Designing a minibinder against ornithine cyclodeaminase

Ornithine cyclodeaminase is an enzyme that converts ornithine to proline. The target here comes from Pseudomonadota and may represent a single domain of the protein.

Target sequence: MELSNSGVQDLDAAVARADIITAATSASIPVIRGERVRPGTHVDLVGGYRSDMQEADCDVFRGARIFVDDRQNAVQSGDIQIPLQAGVIRDSDIEGDLFDLCRMTAFHRSAGDRTVYKNAGGAHLDLIVSQYVVEQLKPR

The site centers on the target's strand from I20 to A23, along with neighboring strands, loops and helices. The 90-residue binder lays its second strand alongside this one and rests its second helix on the surface nearby.

Starting binder: QSYSVLEISSAEELKEFIKKILEEAEEGGDDRYASDLLDALDTFFRLVGGSDGEPPFSAAEFFDALPDDDAAEKFFSKVKKIVFISPKDS

Predicted starting complex, target first:
């Protein structure tokens, strides 16, 4: 079945060119195919917050270093739930949450490391970060 | 379903993108979407900006450095292309 969007080939090509991919969709059929994602690429999954939503296929997660905003919320998303159910990843493959990321003093990334961040909707932390970024954009 | 693909290749393009998202959220009243995107941006700065022997790089540090082209250039020497996938206007 052909996807009905006008940019299917353009999606795969854009994904293949990227060092960072951010998806903020309501997709239930993945828009990011892991076989197109280069080694060392960072992937943000912002839009999938329900179990029937999936922005990245399971291959995006295979062998990836995985971070989430909140573990309880993330496992409700199809982006995390589906690869878990398929056995592609385990709960222990989730390396950290947003709290761990904020406490980091160093993150050692090898050139081939794929990282995946799943945002499933930790609104209180999101609001704090957004207010801080807005403050930084203002003139002195 | 149709999707828009935006490719971002510079600090100035990223700054303009963020400003547009914040402006749309203020006008539309949908602060949740803007917050989720900014959280994702902060996270990728931390995960991508950190490399062997370097501390994590945060969105706050990036935006503090925007008037200083050297800091922005250092980040974009590592990251040549950011791809943003969103729904087409419905």
């Amino acid at each position: 079945m052909e996807l009905s969007n006008s940019g299917v080939q353009d999606l795969d090509a854009a994904v293949a060119r990227a060092d960072i991919i951010t998806a903020a969709t309501s997709a239930s059929i993945p828009v990011i195919r892991g076989e197109r994602v280069r080694p060392g690429t960072h992937v943000d999954l912002v839009g999938g917050y329900r179990s029937d939503m999936q922005e990245a296929d399971c291959d995006v997660f295979r062998g990836a270093r995985i971070f989430v905003d909140d573990r309880q919320n993330a496992v409700q998303s199809g982006d995390i739930q589906i690869p878990l159910q398929a056995g592609v990843i385990r709960d222990s493959d989730i390396e950290g949450d947003l709290f761990d990321l904020c406490r980091m003093t160093a993150f050692h990334r090898s050139a081939g490391d794929r990282t995946v961040y799943k945002n499933a909707g930790g609104a209180h932390l999101d609001l704090i970060v957004s207010q801080y970024v807005v403050e930084q954009l203002k003139p002195r | 379903q149709s999707y828009s693909v935006l490719e971002i290749s510079s600090a100035e393009e990223l700054k303009e993108f963020i400003k547009k998202i914040l402006e749309e959220a203020e006008e539309g009243g949908d602060d949740r979407y803007a917050s989720d995107l900014l959280d994702a941006l902060d996270t990728f700065f931390r995960l991508v900006g950190g490399s062997d022997g370097e501390p994590p790089f945060s969105a706050a540090e990036f935006f503090d450095a925007l008037p200083d082209d050297d800091a922005a250039e250092k980040f974009f020497s590592k990251v040549k292309k950011i791809v943003f996938i969103s729904p087409k206007d419905s």

Every structure and binding outcome here comes from computation, with nothing measured in the lab. Each design makes one substitution in the current lead, initially the starting binder, and is compared with that lead.

1. Problem: What does A59K do in the binder's third helix? Solution: It is predicted to diminish binding. Alanine only grazes target V133, and lysine finds no stable partner, while binder Y33 loses contact with target A24. A long, charged side chain may be a poor match near this nonpolar spot. The starting binder stays.

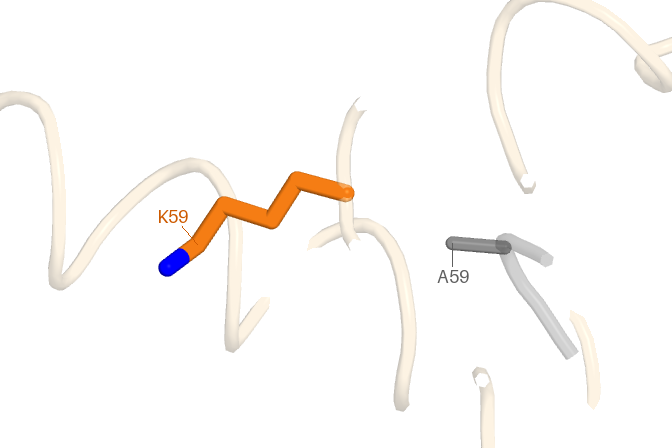
A59K, with the old binder overlaid on the new pose, the old side chain gray and the new one orange; target residues would be blue, but none is close enough to draw. Each close-up shows one of several predicted models, with close polar atoms joined by dashes; the discussion ignores those that don't recur across predictions.

2. Problem: How does E7A fare in the first strand? Solution: Predicted affinity falls. Glutamate forms a salt bridge with target R17, which alanine cannot do. A new backbone hydrogen bond to target E2 apparently fails to compensate, and binder D36 also trades target N119 for V46. E7 is retained.

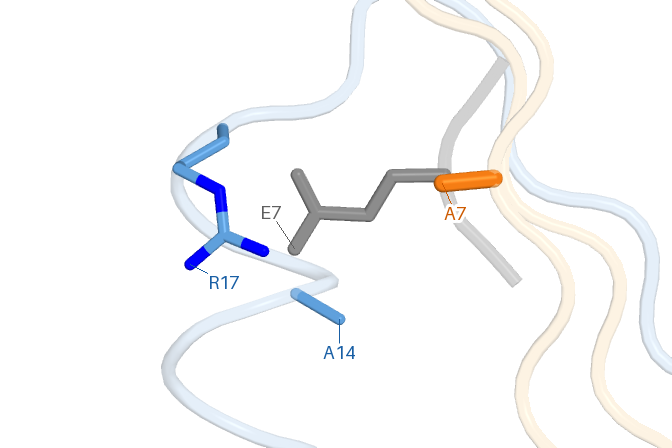
E7A with target A14 and R17.

3. Problem: What happens with F44S in the second helix? Solution: The substitution is predicted to be beneficial. Phenylalanine lies against target I20 and H42, whereas serine hydrogen-bonds to target H42 and D44. A small hydroxyl plausibly suits this partly polar patch better than a bulky ring. Binder R32 also gains a hydrogen bond to the backbone of target G121, though D36 loses one to target N119. This design becomes the current lead.

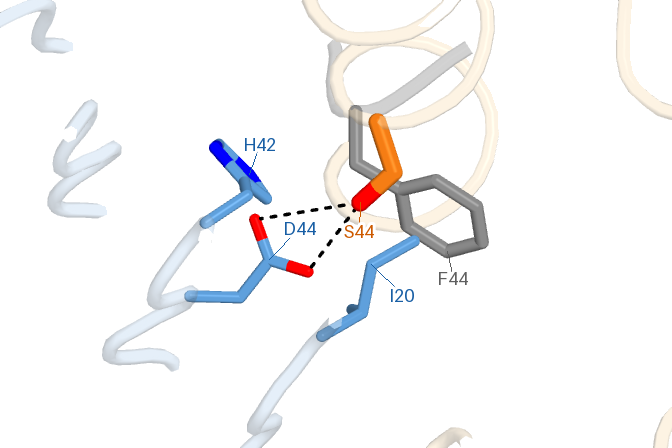
F44S with target I20, H42 and D44.

4. Problem: What is the effect of L37R, also in the second helix? Solution: It is predicted to be deleterious. Leucine makes a hydrophobic contact with target V46, which the charged arginine merely brushes. The helix seems to sit less well, since R32, A40 and T43 lose contacts with target G121, Y117 and L101, respectively. The first strand gains backbone pairing with the target's N-terminus, but that is evidently not enough. L37 stays.

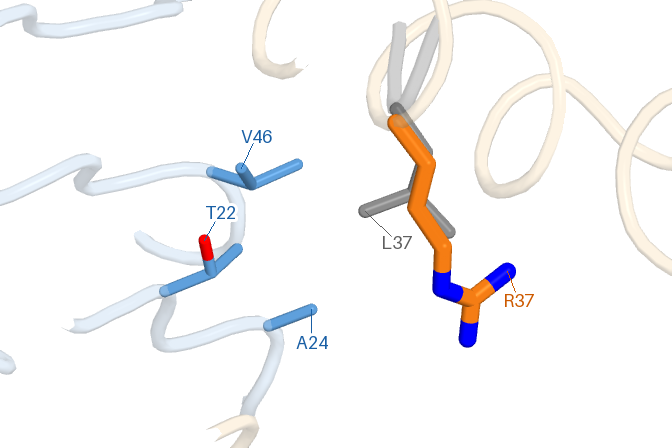
L37R with target T22, A24 and V46.

5. Problem: Does V5I in the first strand make a difference? Solution: It is predicted to be neutral. Valine makes only glancing contacts, while the slightly larger isoleucine settles against target D10, L11 and A14. There appears to be room for the extra carbon but little reward for it. The current lead keeps valine.

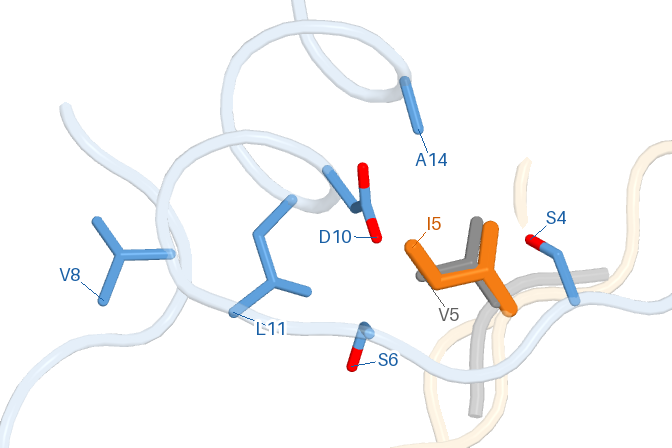
V5I with target S4, S6, V8, D10, L11 and A14.

6. Problem: What about S51G, in the loop after the second helix? Solution: Predicted affinity is essentially unchanged. Serine rests against target R109, and glycine, having no side chain, only skims F107 and R109. Binder I85 also loses contact with target V31. Neither contact seems essential, and the substitution is not carried forward.

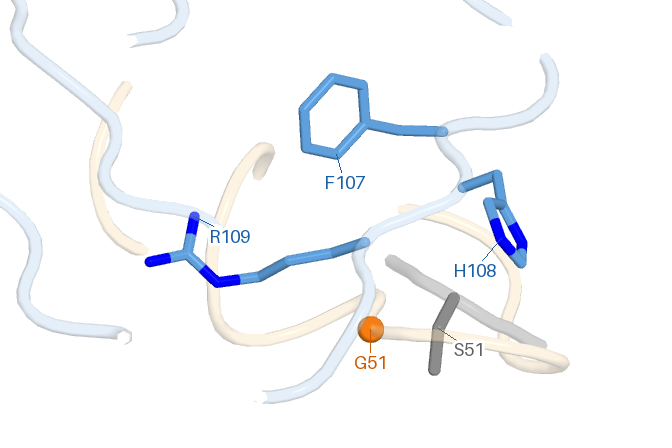
S51G with target F107, H108 and R109.

7. Problem: How does the third helix take A60V? Solution: The predicted effect is neutral. Alanine touches target Y132 and Q136, while valine touches V129 and Y132. This looks like an even trade along a target helix that accepts either small nonpolar residue. The current lead is unchanged.

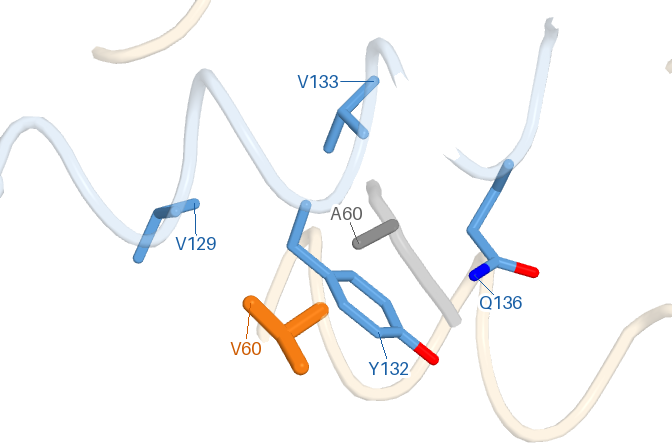
A60V with target V129, Y132, V133 and Q136.

8. Problem: What does P55K do in the loop before the third helix? Solution: It is predicted to boost binding. Neither proline nor lysine holds a contact with the target, so the effect is probably indirect, perhaps through a more flexible loop. Elsewhere, binder V5 and E7 pair their backbones with target S4 and E2, and E13 hydrogen-bonds to the backbone of target M1, although L37 loses target V46. This design, carrying F44S and P55K, is now the current lead.

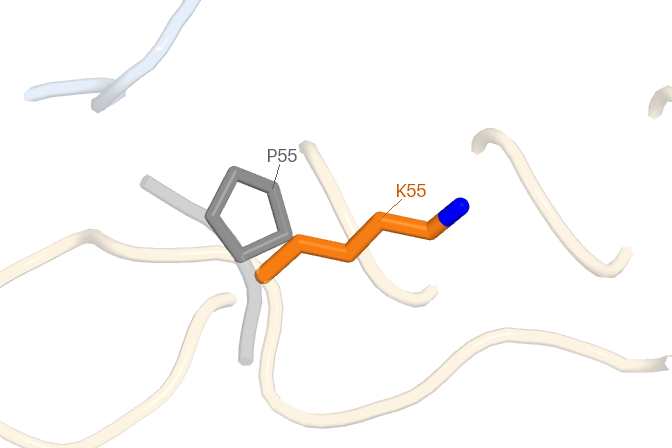
P55K, with no target residue near enough to draw.

9. Problem: What follows from I82R in the second strand? Solution: Predicted affinity falls sharply. Both side chains lie against target I20, but arginine brings a charge to a hydrophobic contact in the middle of the paired strands, which is probably costly. The hydrogen bonds from binder V5, E7 and E13 to the target's N-terminus also disappear. I82 is kept.

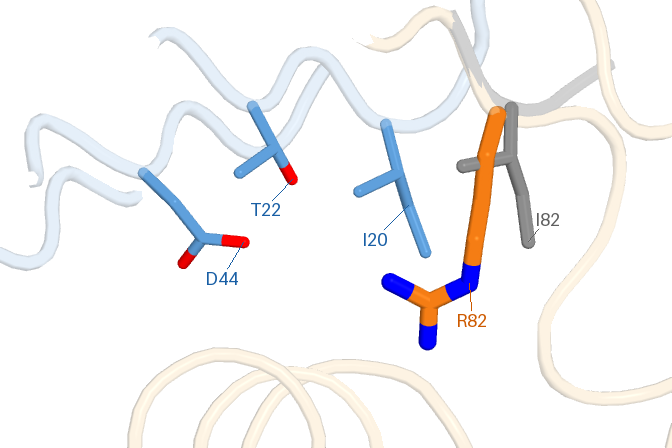
I82R with target I20, T22 and D44.

10. Problem: How does S86I fare farther along that strand? Solution: It is predicted to diminish binding. Serine and isoleucine both make only slight contact with target A24 and T25, so the added hydrophobic bulk finds little to bury against. Binder Y3 loses its contact with target T25, and E13 no longer leans on target M1, which may outweigh new hydrogen bonds from the second helix. Serine stays.

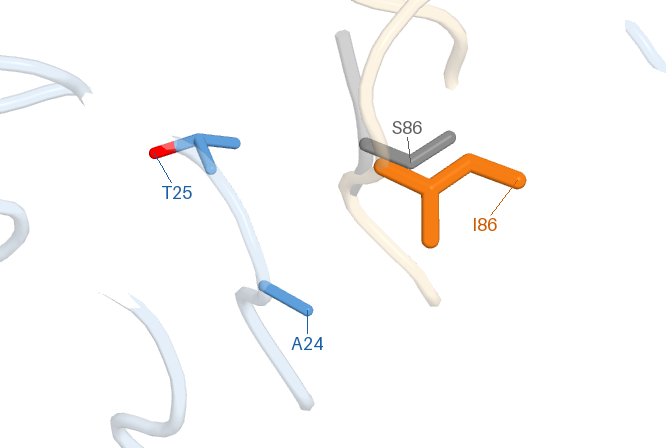
S86I with target A24 and T25.

11. Problem: What happens with D52A, in the loop after the second helix? Solution: The substitution is predicted to be strongly deleterious. Aspartate only brushes target A106, and alanine only brushes F107 and H108, so local contacts do not explain the size of the drop. The binder's hydrogen bonds to target M1, E2 and S4 are lost, suggesting that aspartate helps shape the loop and thereby the wider pose. D52 remains.

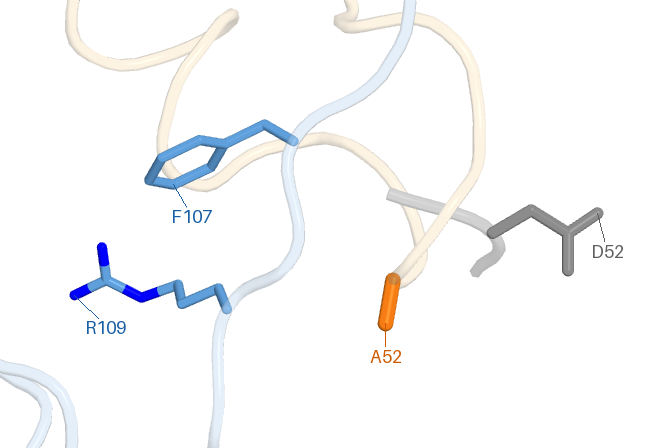
D52A with target F107 and R109.

12. Problem: What is the effect of D64R, just past the third helix? Solution: Predicted affinity drops. Aspartate has only a faint contact with target Q136, while arginine lies against Y132 and hydrogen-bonds to it. However, binder E7 and R46 lose their hydrogen bonds to the backbones of target E2 and M104. The local gain may come at the expense of the overall fit, and the current lead stands.

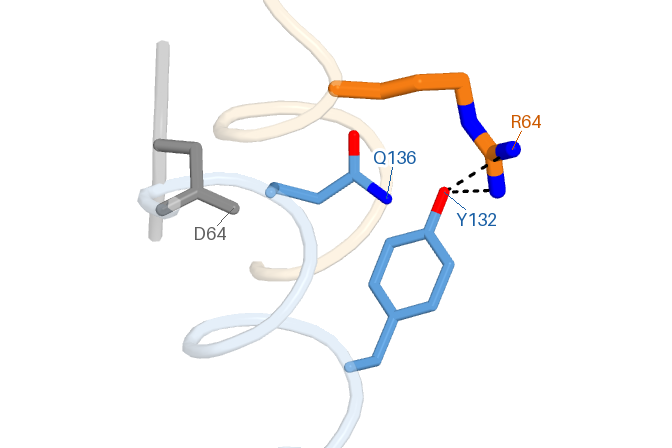
D64R with target Y132 and Q136, the old binder overlaid on the new pose.

13. Problem: What does P56F do in the loop before the third helix? Solution: It is predicted to be deleterious. In these poses, neither proline nor phenylalanine has a lasting target contact, so the new ring gains no partner. Binder R32 no longer rests on target H124, and R46 loses its bond to the backbone of target M104, possibly through a change in loop shape. P56 is retained.

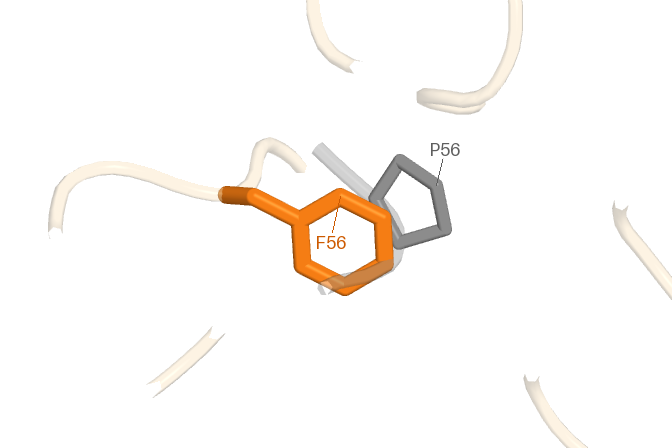
P56F, with the old binder overlaid on the new pose and no target residue within drawing range.

14. Problem: How does S2N fare at the binder's N-terminus? Solution: It is predicted to diminish binding. Either polar residue just grazes target S6, which offers no local explanation. The first helix gains contacts with target L137, while binder E13 and R32 lose hydrogen bonds to target M1 and G121, hinting at a less favorable pose. The current lead keeps S2.

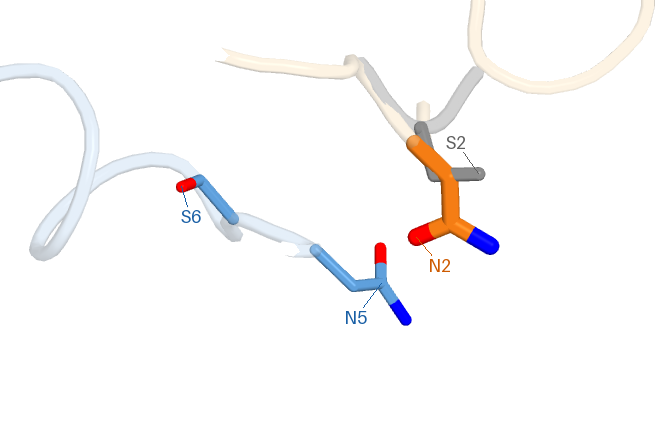
S2N with target N5 and S6.

15. Problem: What comes of L6K in the first strand? Solution: Predicted affinity falls. Leucine nestles against the nonpolar side chains of target M1 and L3, whereas lysine makes no consistent contact. The neighboring hydrogen bonds to target M1, E2 and S4 vanish too, suggesting that leucine helps hold the target's N-terminus in place. L6 stays.

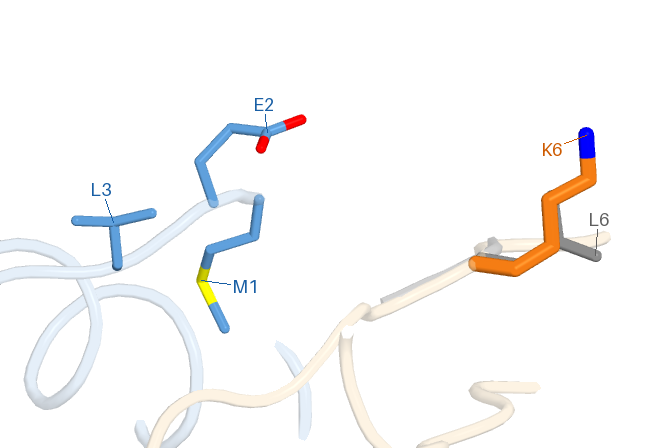
L6K with target M1, E2 and L3.

16. Problem: Does K81R in the second strand matter? Solution: It is predicted to be deleterious, despite preserving the charge. Both residues make backbone hydrogen bonds with target D19 and I20. Lysine rests on target A18, but arginine lies against target R17, bringing positive charges close enough that they probably repel. The hydrogen bonds to the target's N-terminus are also lost. K81 is kept.

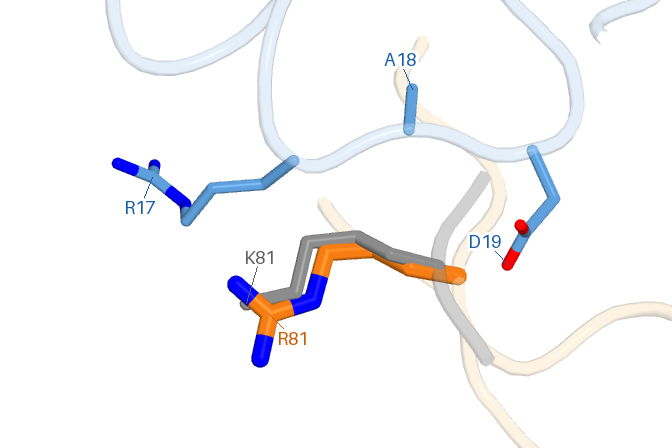
K81R with target R17, A18 and D19.

The best design overall is design 8, which combines F44S and P55K. Its predicted binding is far better than that of the starting binder, and its interface is modelled with confidence.

Final binder: QSYSVLEISSAEELKEFIKKILEEAEEGGDDRYASDLLDALDTSFRLVGGSDGEKPFSAAEFFDALPDDDAAEKFFSKVKKIVFISPKDS

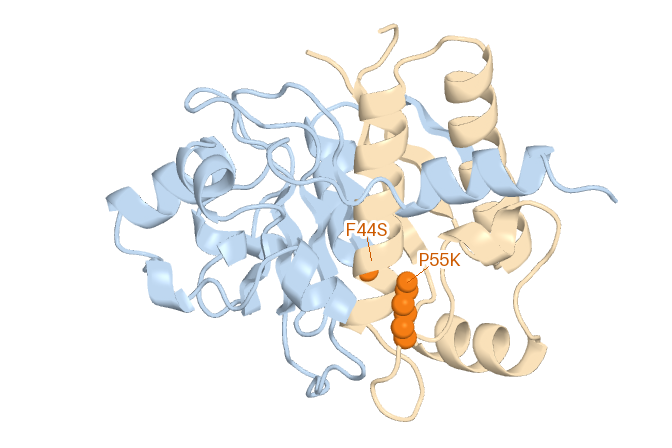
The final complex, with the target pale blue, the binder pale orange and the side chains that differ from the start shown as orange spheres.

What does this target want from a binder? The predictions favor backbone pairing along both binder strands. K81, V83 and I85 pair with target D19 to A24, while Y3, V5 and E7 pair with target S6, S4 and E2. Hydrophobic side chains accompany this pairing, with binder I82 against target I20 and L6 against target M1 and L3. An acidic residue at binder position 7 complements target R17.

In the second helix, the predictions prefer small, polar serine to phenylalanine at position 44. In the final model it rests against target I20 and H42 without its earlier hydrogen bonds, so size may matter more than bonding. Binder R32 and R46 hydrogen-bond to the target backbone, and L47 sits among target F67, L101 and F107. The following loop does best with D52, K55 and P56, probably for reasons of shape, while positions 5, 51 and 60 tolerate the modest changes tried.

The predictions argue against positive charges at the nonpolar binder positions 6, 37, 59 and 82, against arginine at 64 or 81, and against larger side chains at 2 and 86, where the target offers little to grip.